# Substitutions in a minibinder against SecB

The target was preprotein translocase subunit SecB from Eubacteriales.

Target sequence: MESMFQFTNPALTGLEFGLNEGFNSKENKEVQIQINMSVSVNRNESRNEAEVTLKIELGEKSSEMPFFITALEAARFRWGEEMEEALVNKLLNQNAPSLLLSYVRPIVTQITAASPFGAYNIPFINFTHKK

Starting binder sequence: SGASDEEYIEMLSRLLRENAPPQEIHRAIAQIFFYLLGDALRFARILARVIEENPNAAGVAFVKQAFLDLAHAMLNDVSPEEREQVEAIMREVQ

Co-folded model of the target and the binder:
């Protein structure tokens, strides 16, 4: 199988997880977990390579949330010189973050499943539309 | 230059028959995901065939989950008709 777009195995490069001590599950039975995500693309044009990092923040350090998680997942991507710049940009800004999220999701499910509040599954997220 | 659908299906099916680690299966699916470059219906059909042809493989649950995760990402710029077809396959696989 040939591919003009290659990537290293995604790796968890950072993780912070904690339970919020002041959270009262009896008084806060239906809490929606806040989700913030950012993508960093650091390109090396001389080598047709980029490091893409997904940062996902779930919950916050607050008695209003059962937990807080910050996770950083990263991989390096490389492409052939024949690949169009528009396609490279689409792959780096859309497909790469989606791939990174697919590696983070099971990690978040596993660590939250070990908590008193039960497993949290990150919802499906669309990286293509910025509006 | 790309591999045929049958070559992708055989590659993934071989990993399942050999009881490859979930990480290796996930990486193979991700490589197909990138190679198909937004051809969501083709991706869904390939993965559905792999699941259908390997229903008792230990790793098939990982294939289903990785497929669902990555298929959602491929629905970004498809037509409403193609979206409906892919989503139907996603429901059938679950």
């Amino acid at each position: 199988m040939e591919s003009m777009f290659q990537f290293t195995n995604p790796a968890l490069t950072g993780l912070e997880f904690g339970l919020n001590e002041g959270f009262n599950s009896k008084e806060n039975k239906e809490v929606q977990i806040q989700i913030n995500m950012s993508v960093s693309v650091n390109r090396n044009e001389s080598r047709n390579e980029a490091e893409v990092t997904l940062k996902i923040e779930l919950g916050e350090k607050s008695s209003e949330m059962p937990f807080f998680i910050t996770a950083l997942e990263a991989a390096r991507f490389r492409w052939g010189e024949e690949m169009e710049e528009a396609l490279v940009n689409k792959l780096l800004n859309q497909n790469a973050p989606s791939l990174l999220l697919s590696y983070v999701r099971p990690i978040v499910t596993q660590i939250t499943a070990a908590s008193p509040f039960g497993a949290y599954n990150i919802p499906f997220i669309n990286f293509t539309h910025k509006k | 230059s790309g591999a045929s659908d049958e070559e992708y299906i055989e590659m993934l099916s071989r990993l399942l028959r050999e009881n490859a680690p979930p990480q290796e299966i996930h990486r193979a699916i991700a490589q197909i995901f990138f190679y198909l470059l937004g051809d969501a219906l083709r991706f869904a059909r390939i993965l559905a065939r792999v699941i259908e042809e390997n229903p008792n493989a230990a790793g098939v649950a990982f294939v289903k989950q990785a497929f669902l995760d990555l298929a959602h990402a491929m629905l970004n710029d498809v037509s409403p008709e193609e979206r409906e077809q892919v989503e139907a396959i996603m429901r059938e696989v679950q």

All structures and effects on binding described here came from computational prediction, not from experiment.

## Q31R

The Q31R mutant performed about as well in silico as the starting design, which remained the baseline. Glutamine and arginine at this helix 2 position both lay against target F7. Elsewhere, binder F33 reached target S98, while binder R27 and L70 stopped packing against target N9 and L99, respectively, with no evident net effect.

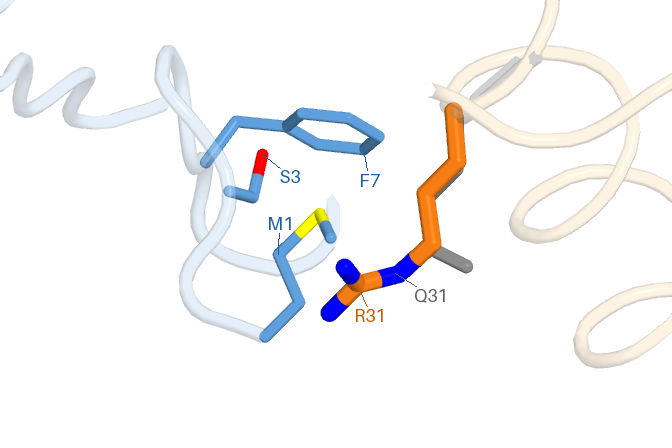
Q31R with target M1, S3 and F7, showing the old side chain in gray, the new one in orange and target residues in blue. Each close-up shows one of several predicted models, with close polar atoms joined by dashes; the text goes by what most predictions agree on, which may be fewer bonds.

## Y35A

Y35A strengthened the modelled interaction and became the new baseline. The tyrosine in helix 2 had rested against target E2 and S3, whereas alanine only grazed S3. The gain came with less contact, which suggested that a bulky ring fitted poorly beside the target's polar N-terminus.

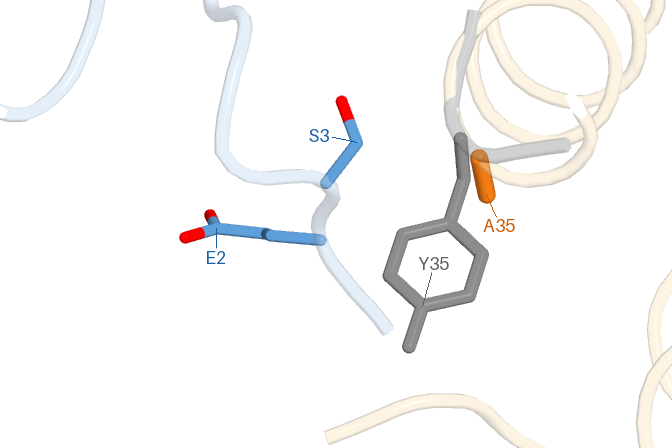
Y35A beside target E2 and S3.

## H72E

The H72E mutant underperformed in silico and was dropped. Glutamate in helix 4 still met target F124, as histidine had, but binder F34 lost contact with target L91. A carboxylate, which is costly to remove from water, was probably a poorer neighbor for the phenyl ring of F124 than the histidine ring had been.

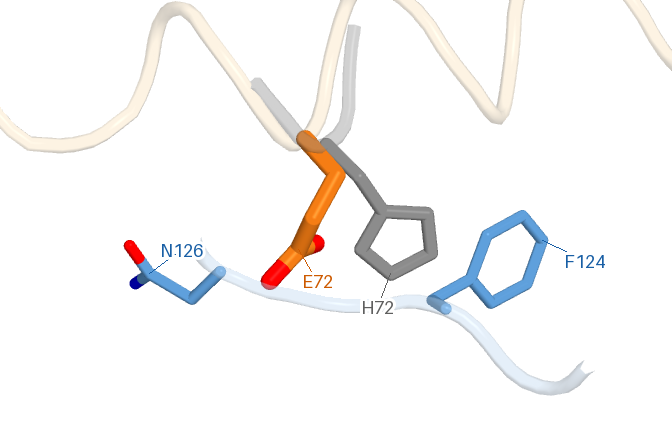
H72E with target F124 and N126.

## R27I

With R27I, the modelled interaction got weaker, and the baseline kept its arginine. That helix 2 side chain had lain against target F7 and hydrogen-bonded to the F7 backbone and to target N9. Isoleucine merely touched N9. Its side chain has no hydrogen-bond donor, which likely explained the loss.

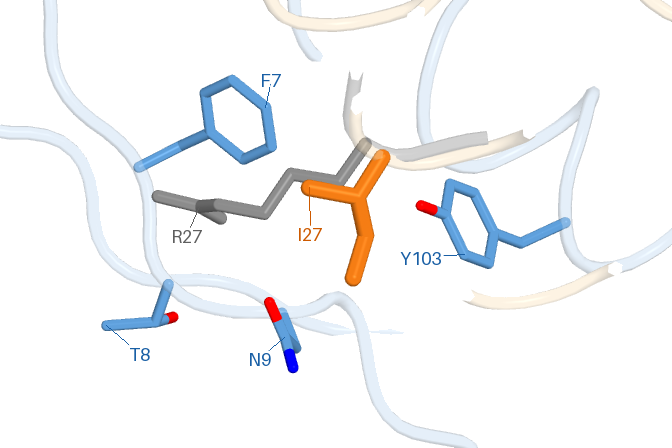
R27I with target F7, T8, N9 and Y103.

## D69N

D69N weakened the modelled interaction and was not retained. The aspartate in helix 4 had contacted target S102 and formed a salt bridge with target R105. Asparagine stayed against both, touched target F124, and hydrogen-bonded to R105 and the backbone of target S98, while binder Q65 lost contact with R105. The added neutral contacts apparently did not make up for the charge pair.

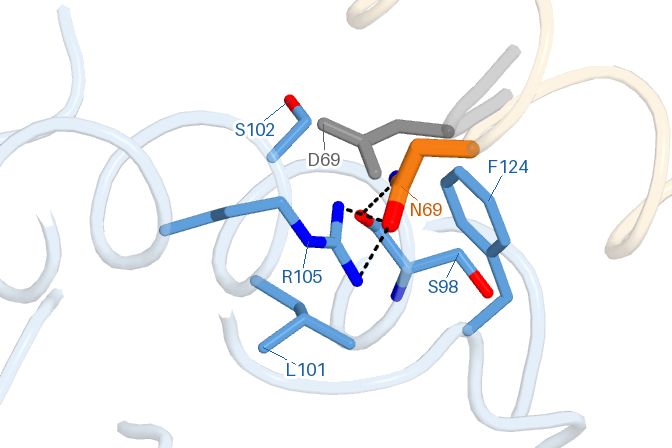
D69N among target S98, L101, S102, R105 and F124.

## A30G

The A30G mutant outperformed the baseline in silico and was carried forward, with Y35A still in place. Alanine in helix 2 had sat against target F7 and L99. Glycine scarcely reached either, and binder F34 lost contact with target L91. These contacts did not explain the gain. Removing the methyl group may have eased a tight fit, although glycine usually costs helix stability.

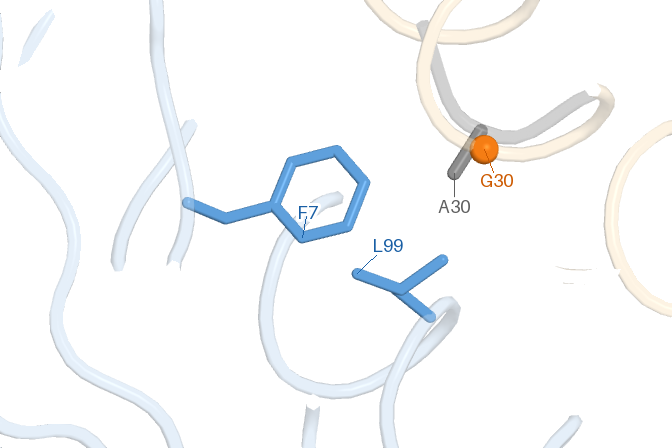
A30G beside target F7 and L99.

## D69K

The modelled interaction got far weaker with D69K, which was rejected. The complex could not be predicted reliably, so no contacts could be assigned to the lysine. A positive charge in place of the aspartate that paired with target R105 would be expected to repel that arginine. Together with the milder loss from neutral asparagine, this pointed to a preference for negative charge at binder position 69.

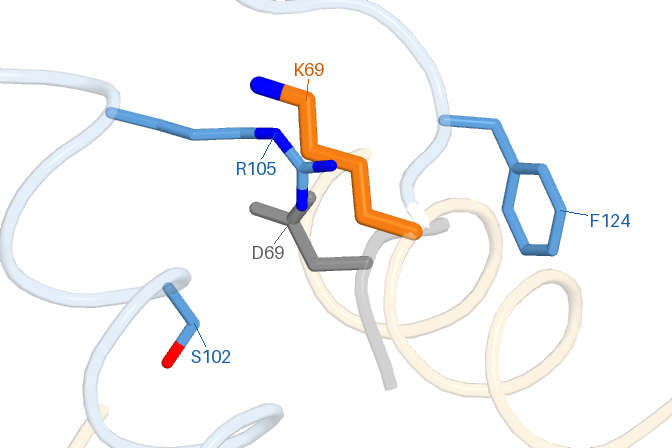
D69K with target S102, R105 and F124.

## A73D

A73D made the modelled interaction stronger and joined Y35A and A30G in the baseline. Alanine in helix 4 had only brushed target S98. Aspartate settled against it and hydrogen-bonded to target Q94, N95 and S98, while binder L37 gained contact with N95. The short carboxylate side chain appeared well placed to accept hydrogen bonds from this polar face of the target helix, which a methyl group could not do.

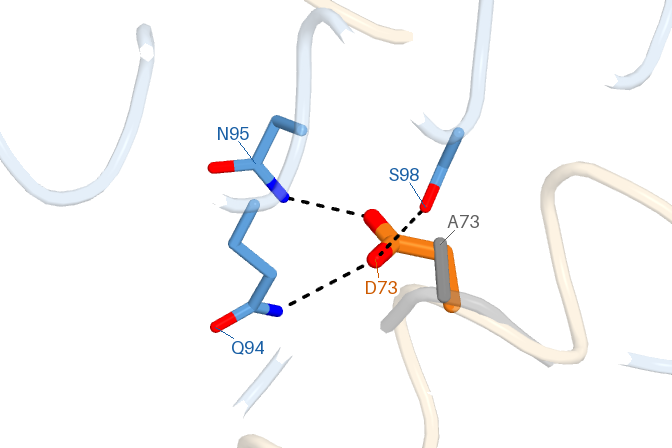
A73D with target Q94, N95 and S98.

## Q31E

Q31E left the modelled interaction essentially unchanged, and the baseline stood. Glutamate leaned on target F7 just as glutamine had. Neutral, positive and negative side chains had now behaved alike here, suggesting that charge mattered little at binder position 31.

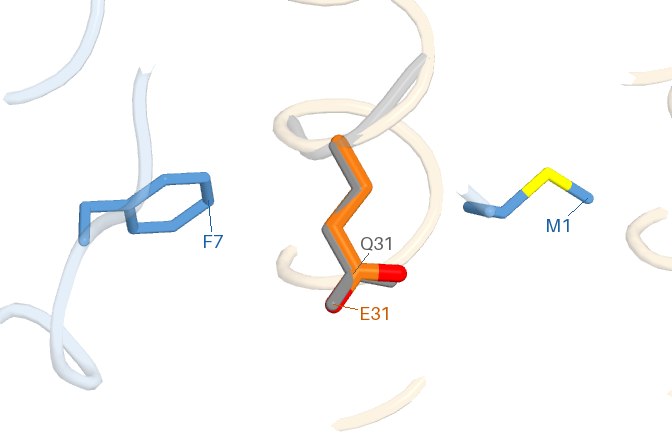
Q31E near target M1 and F7.

## D77K

The D77K mutant underperformed the baseline in silico and was set aside. Aspartate in helix 4 had formed a salt bridge with target K90, whereas lysine touched target Q94 and hydrogen-bonded to target S98. The binder also shifted: its F34 reached target A96, but its R27 lost hydrogen bonds to target N9 and Y103, and its L37 left target N95. The charge reversal probably cost both the local ion pair and the fit of more distant residues.

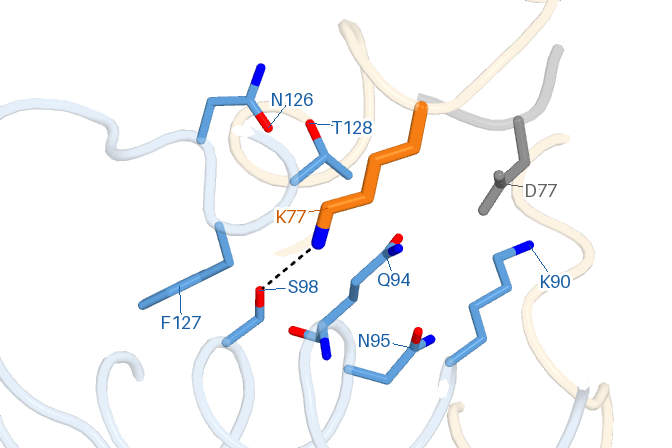
D77K with target residues including K90, Q94, N95 and S98.

## F34L

F34L made no appreciable difference in silico, so phenylalanine stayed. Its ring in helix 2 had nestled among target F5, F7, F77, N95 and L99. Leucine kept the contacts with the target phenylalanines but lost N95 and L99. Hydrophobic contact with this aromatic cluster seemed sufficient, even without a ring on the binder.

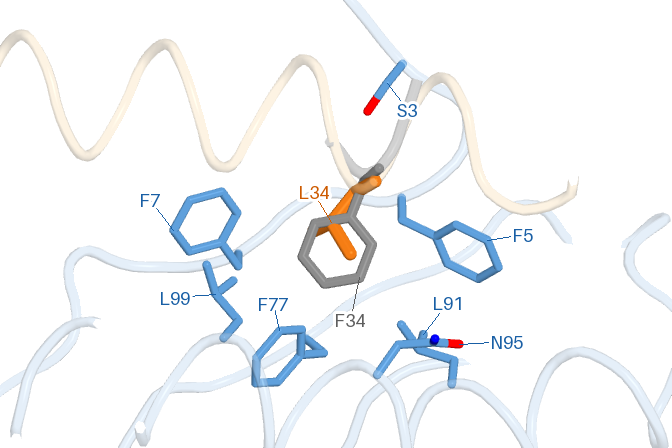
F34L among target residues including F5, F7, F77, N95 and L99.

## L68F

The L68F mutant roughly matched the baseline in silico and was not adopted. Either side chain in helix 4 rested on target F124, and the mutant added a hydrogen bond between binder D77 and target Q94. The larger ring apparently offered little beyond the nonpolar contact that leucine already made.

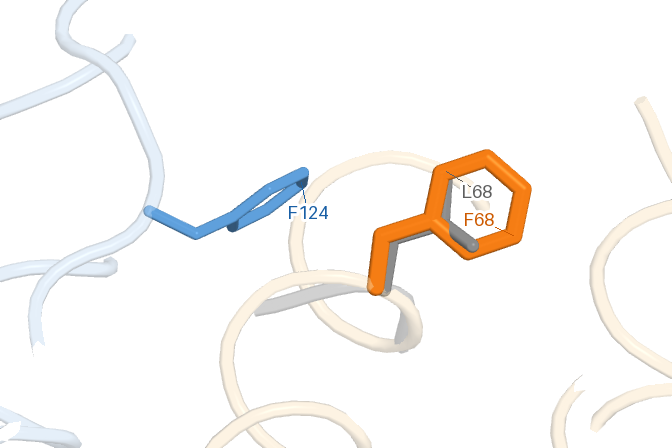
L68F beside target F124.

## H26S

H26S gave a weaker modelled interaction, and histidine was kept. In helix 2 it had packed against target S102 and Y103 and hydrogen-bonded to S102. Serine touched Y103 and bonded to it through its own backbone, but no longer engaged S102. It was probably too short to do so, and a new contact between binder F62 and target P106 did not compensate.

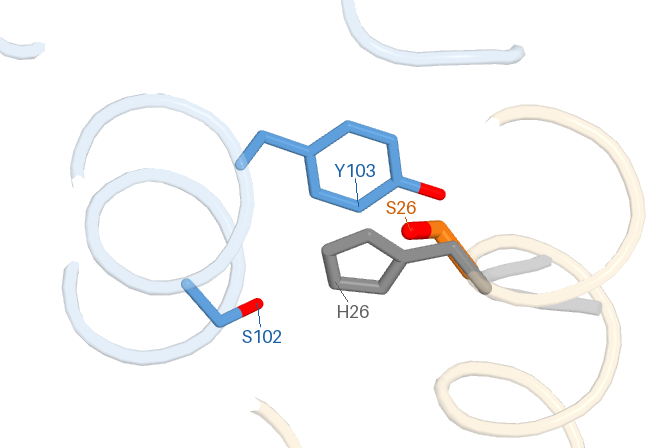
H26S with target S102 and Y103.

## L37E

The L37E mutant underperformed in silico by a wide margin and was discarded. The loop leucine had lain against target N95, whereas glutamate made only glancing contact with target L87 and K90. Binder F34 gained target A96, but binder Q65, L68 and D69 lost their contacts with target R105, F124 and S102, respectively. A charge near the nonpolar L87, with no salt bridge to K90, may have unsettled the wider interface.

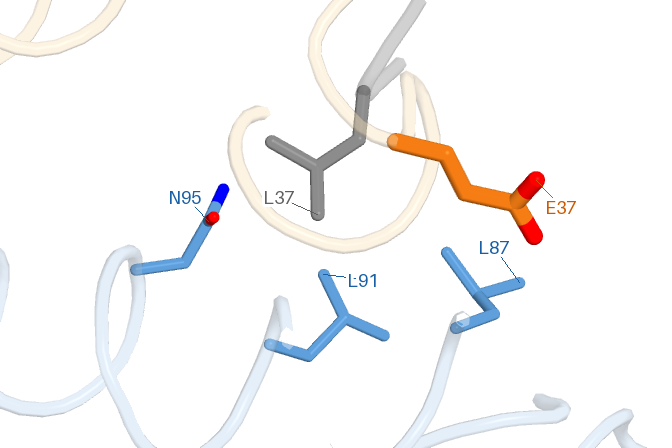
L37E with target L87, L91 and N95.

## G2A

The modelled interaction was about the same with G2A, and the baseline was unchanged. Glycine in the binder's N-terminal loop had made a backbone hydrogen bond to target E2, while alanine had no persistent target contact. That peripheral bond therefore seemed to contribute little.

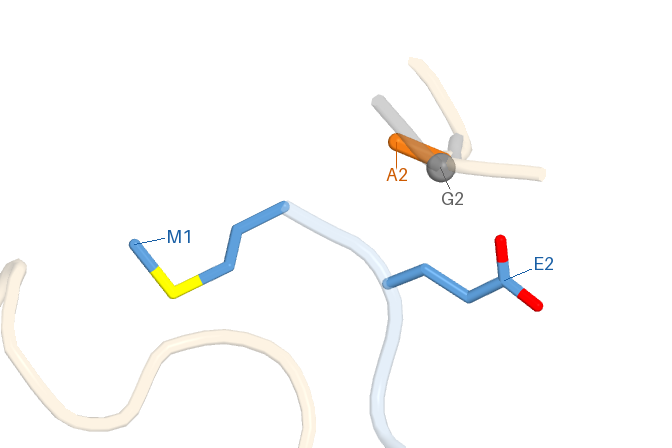
G2A near target M1 and E2.

## N19D

N19D was neutral in silico and was not carried forward. Neither asparagine nor aspartate at this loop position made lasting contact with the target, so the added charge probably lay too far away to matter.

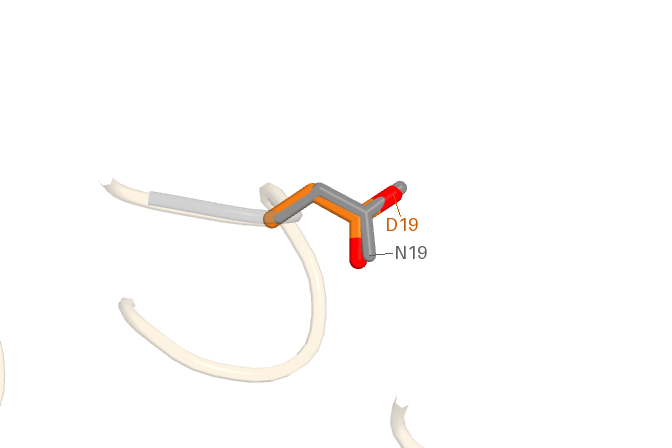
N19D, with no target residue close enough to be drawn.

## R27H

The R27H mutant performed on a par with the baseline in silico, and arginine remained. Histidine preserved the hydrogen bond to the backbone of target F7, the packing against F7, and the bond from its own backbone to target Y103. It touched target N9 without bonding to it. Binder Q23 gained a hydrogen bond to the backbone of target P10, while binder Q31 left F7. Set beside R27I, this suggested that bonding to the F7 backbone mattered more than a fixed positive charge.

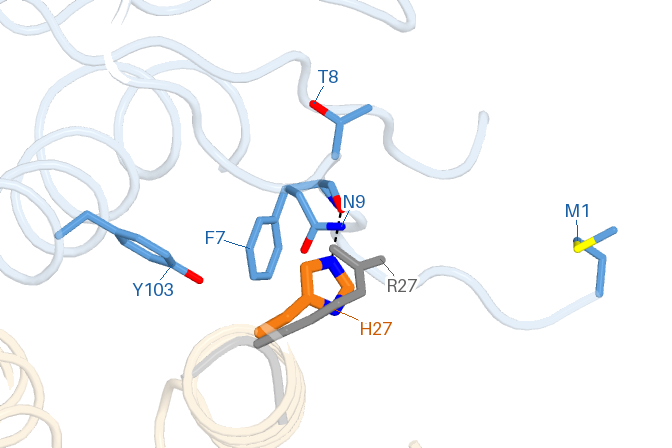
R27H with target M1, F7, T8, N9 and Y103.

## F34Q

F34Q made the modelled interaction much weaker and was rejected. Glutamine still touched target F5, F7 and L99, and its backbone bonded to target S3, but it lost target F77 and N95. Binder R27 also lost its hydrogen bonds to target F7, N9 and Y103. New contacts from binder F33 and A35 to target L99 and S3, and a salt bridge from binder R42 to target E2, did not offset this. Because leucine had been tolerated, the likely cause was a polar amide placed in a hydrophobic cluster.

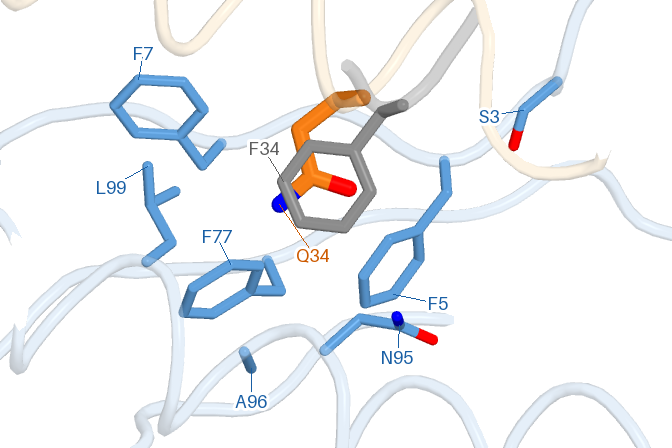
F34Q among target residues including S3, F5, F7, F77, N95 and L99.

## Final design

The best design overall combined Y35A, A30G and A73D. It far outperformed the starting design in silico, and its interface was predicted with confidence.

Final binder sequence: SGASDEEYIEMLSRLLRENAPPQEIHRAIGQIFFALLGDALRFARILARVIEENPNAAGVAFVKQAFLDLAHDMLNDVSPEEREQVEAIMREVQ

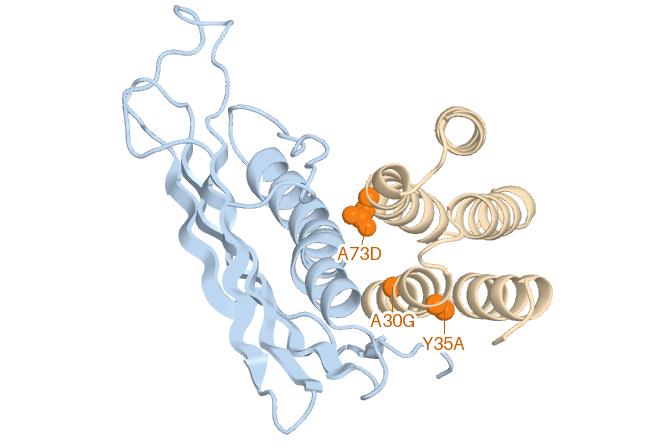
The final complex, with the target in pale blue, the binder in pale orange and the side chains that differ from the start as orange spheres.

## What the predictions favored

On binder helix 2, the predictions favored a hydrophobic residue at position 34, phenylalanine or leucine, against target F5, F7 and F77. Position 27 did best with arginine or histidine, both able to hydrogen-bond to the backbone of target F7, and position 26 with a histidine that reached target S102. Small residues were preferred nearby, glycine at 30 and alanine at 35, and leucine suited position 37 in the following loop.

On binder helix 4, they favored aspartates: at 69 opposite target R105, at 77 opposite target K90, and at 73 facing target Q94, N95 and S98. Target F124 was suited by histidine at binder position 72 and by either leucine or phenylalanine at 68. Binder positions 2, 19 and 31 tolerated the substitutions tried.

The changes to avoid in the binder, by these predictions, were a polar side chain at 34, negative charge at 37 or 72, loss of negative charge at 69, charge reversal at 69 or 77, and removal of the side-chain hydrogen bonds at 26 or 27.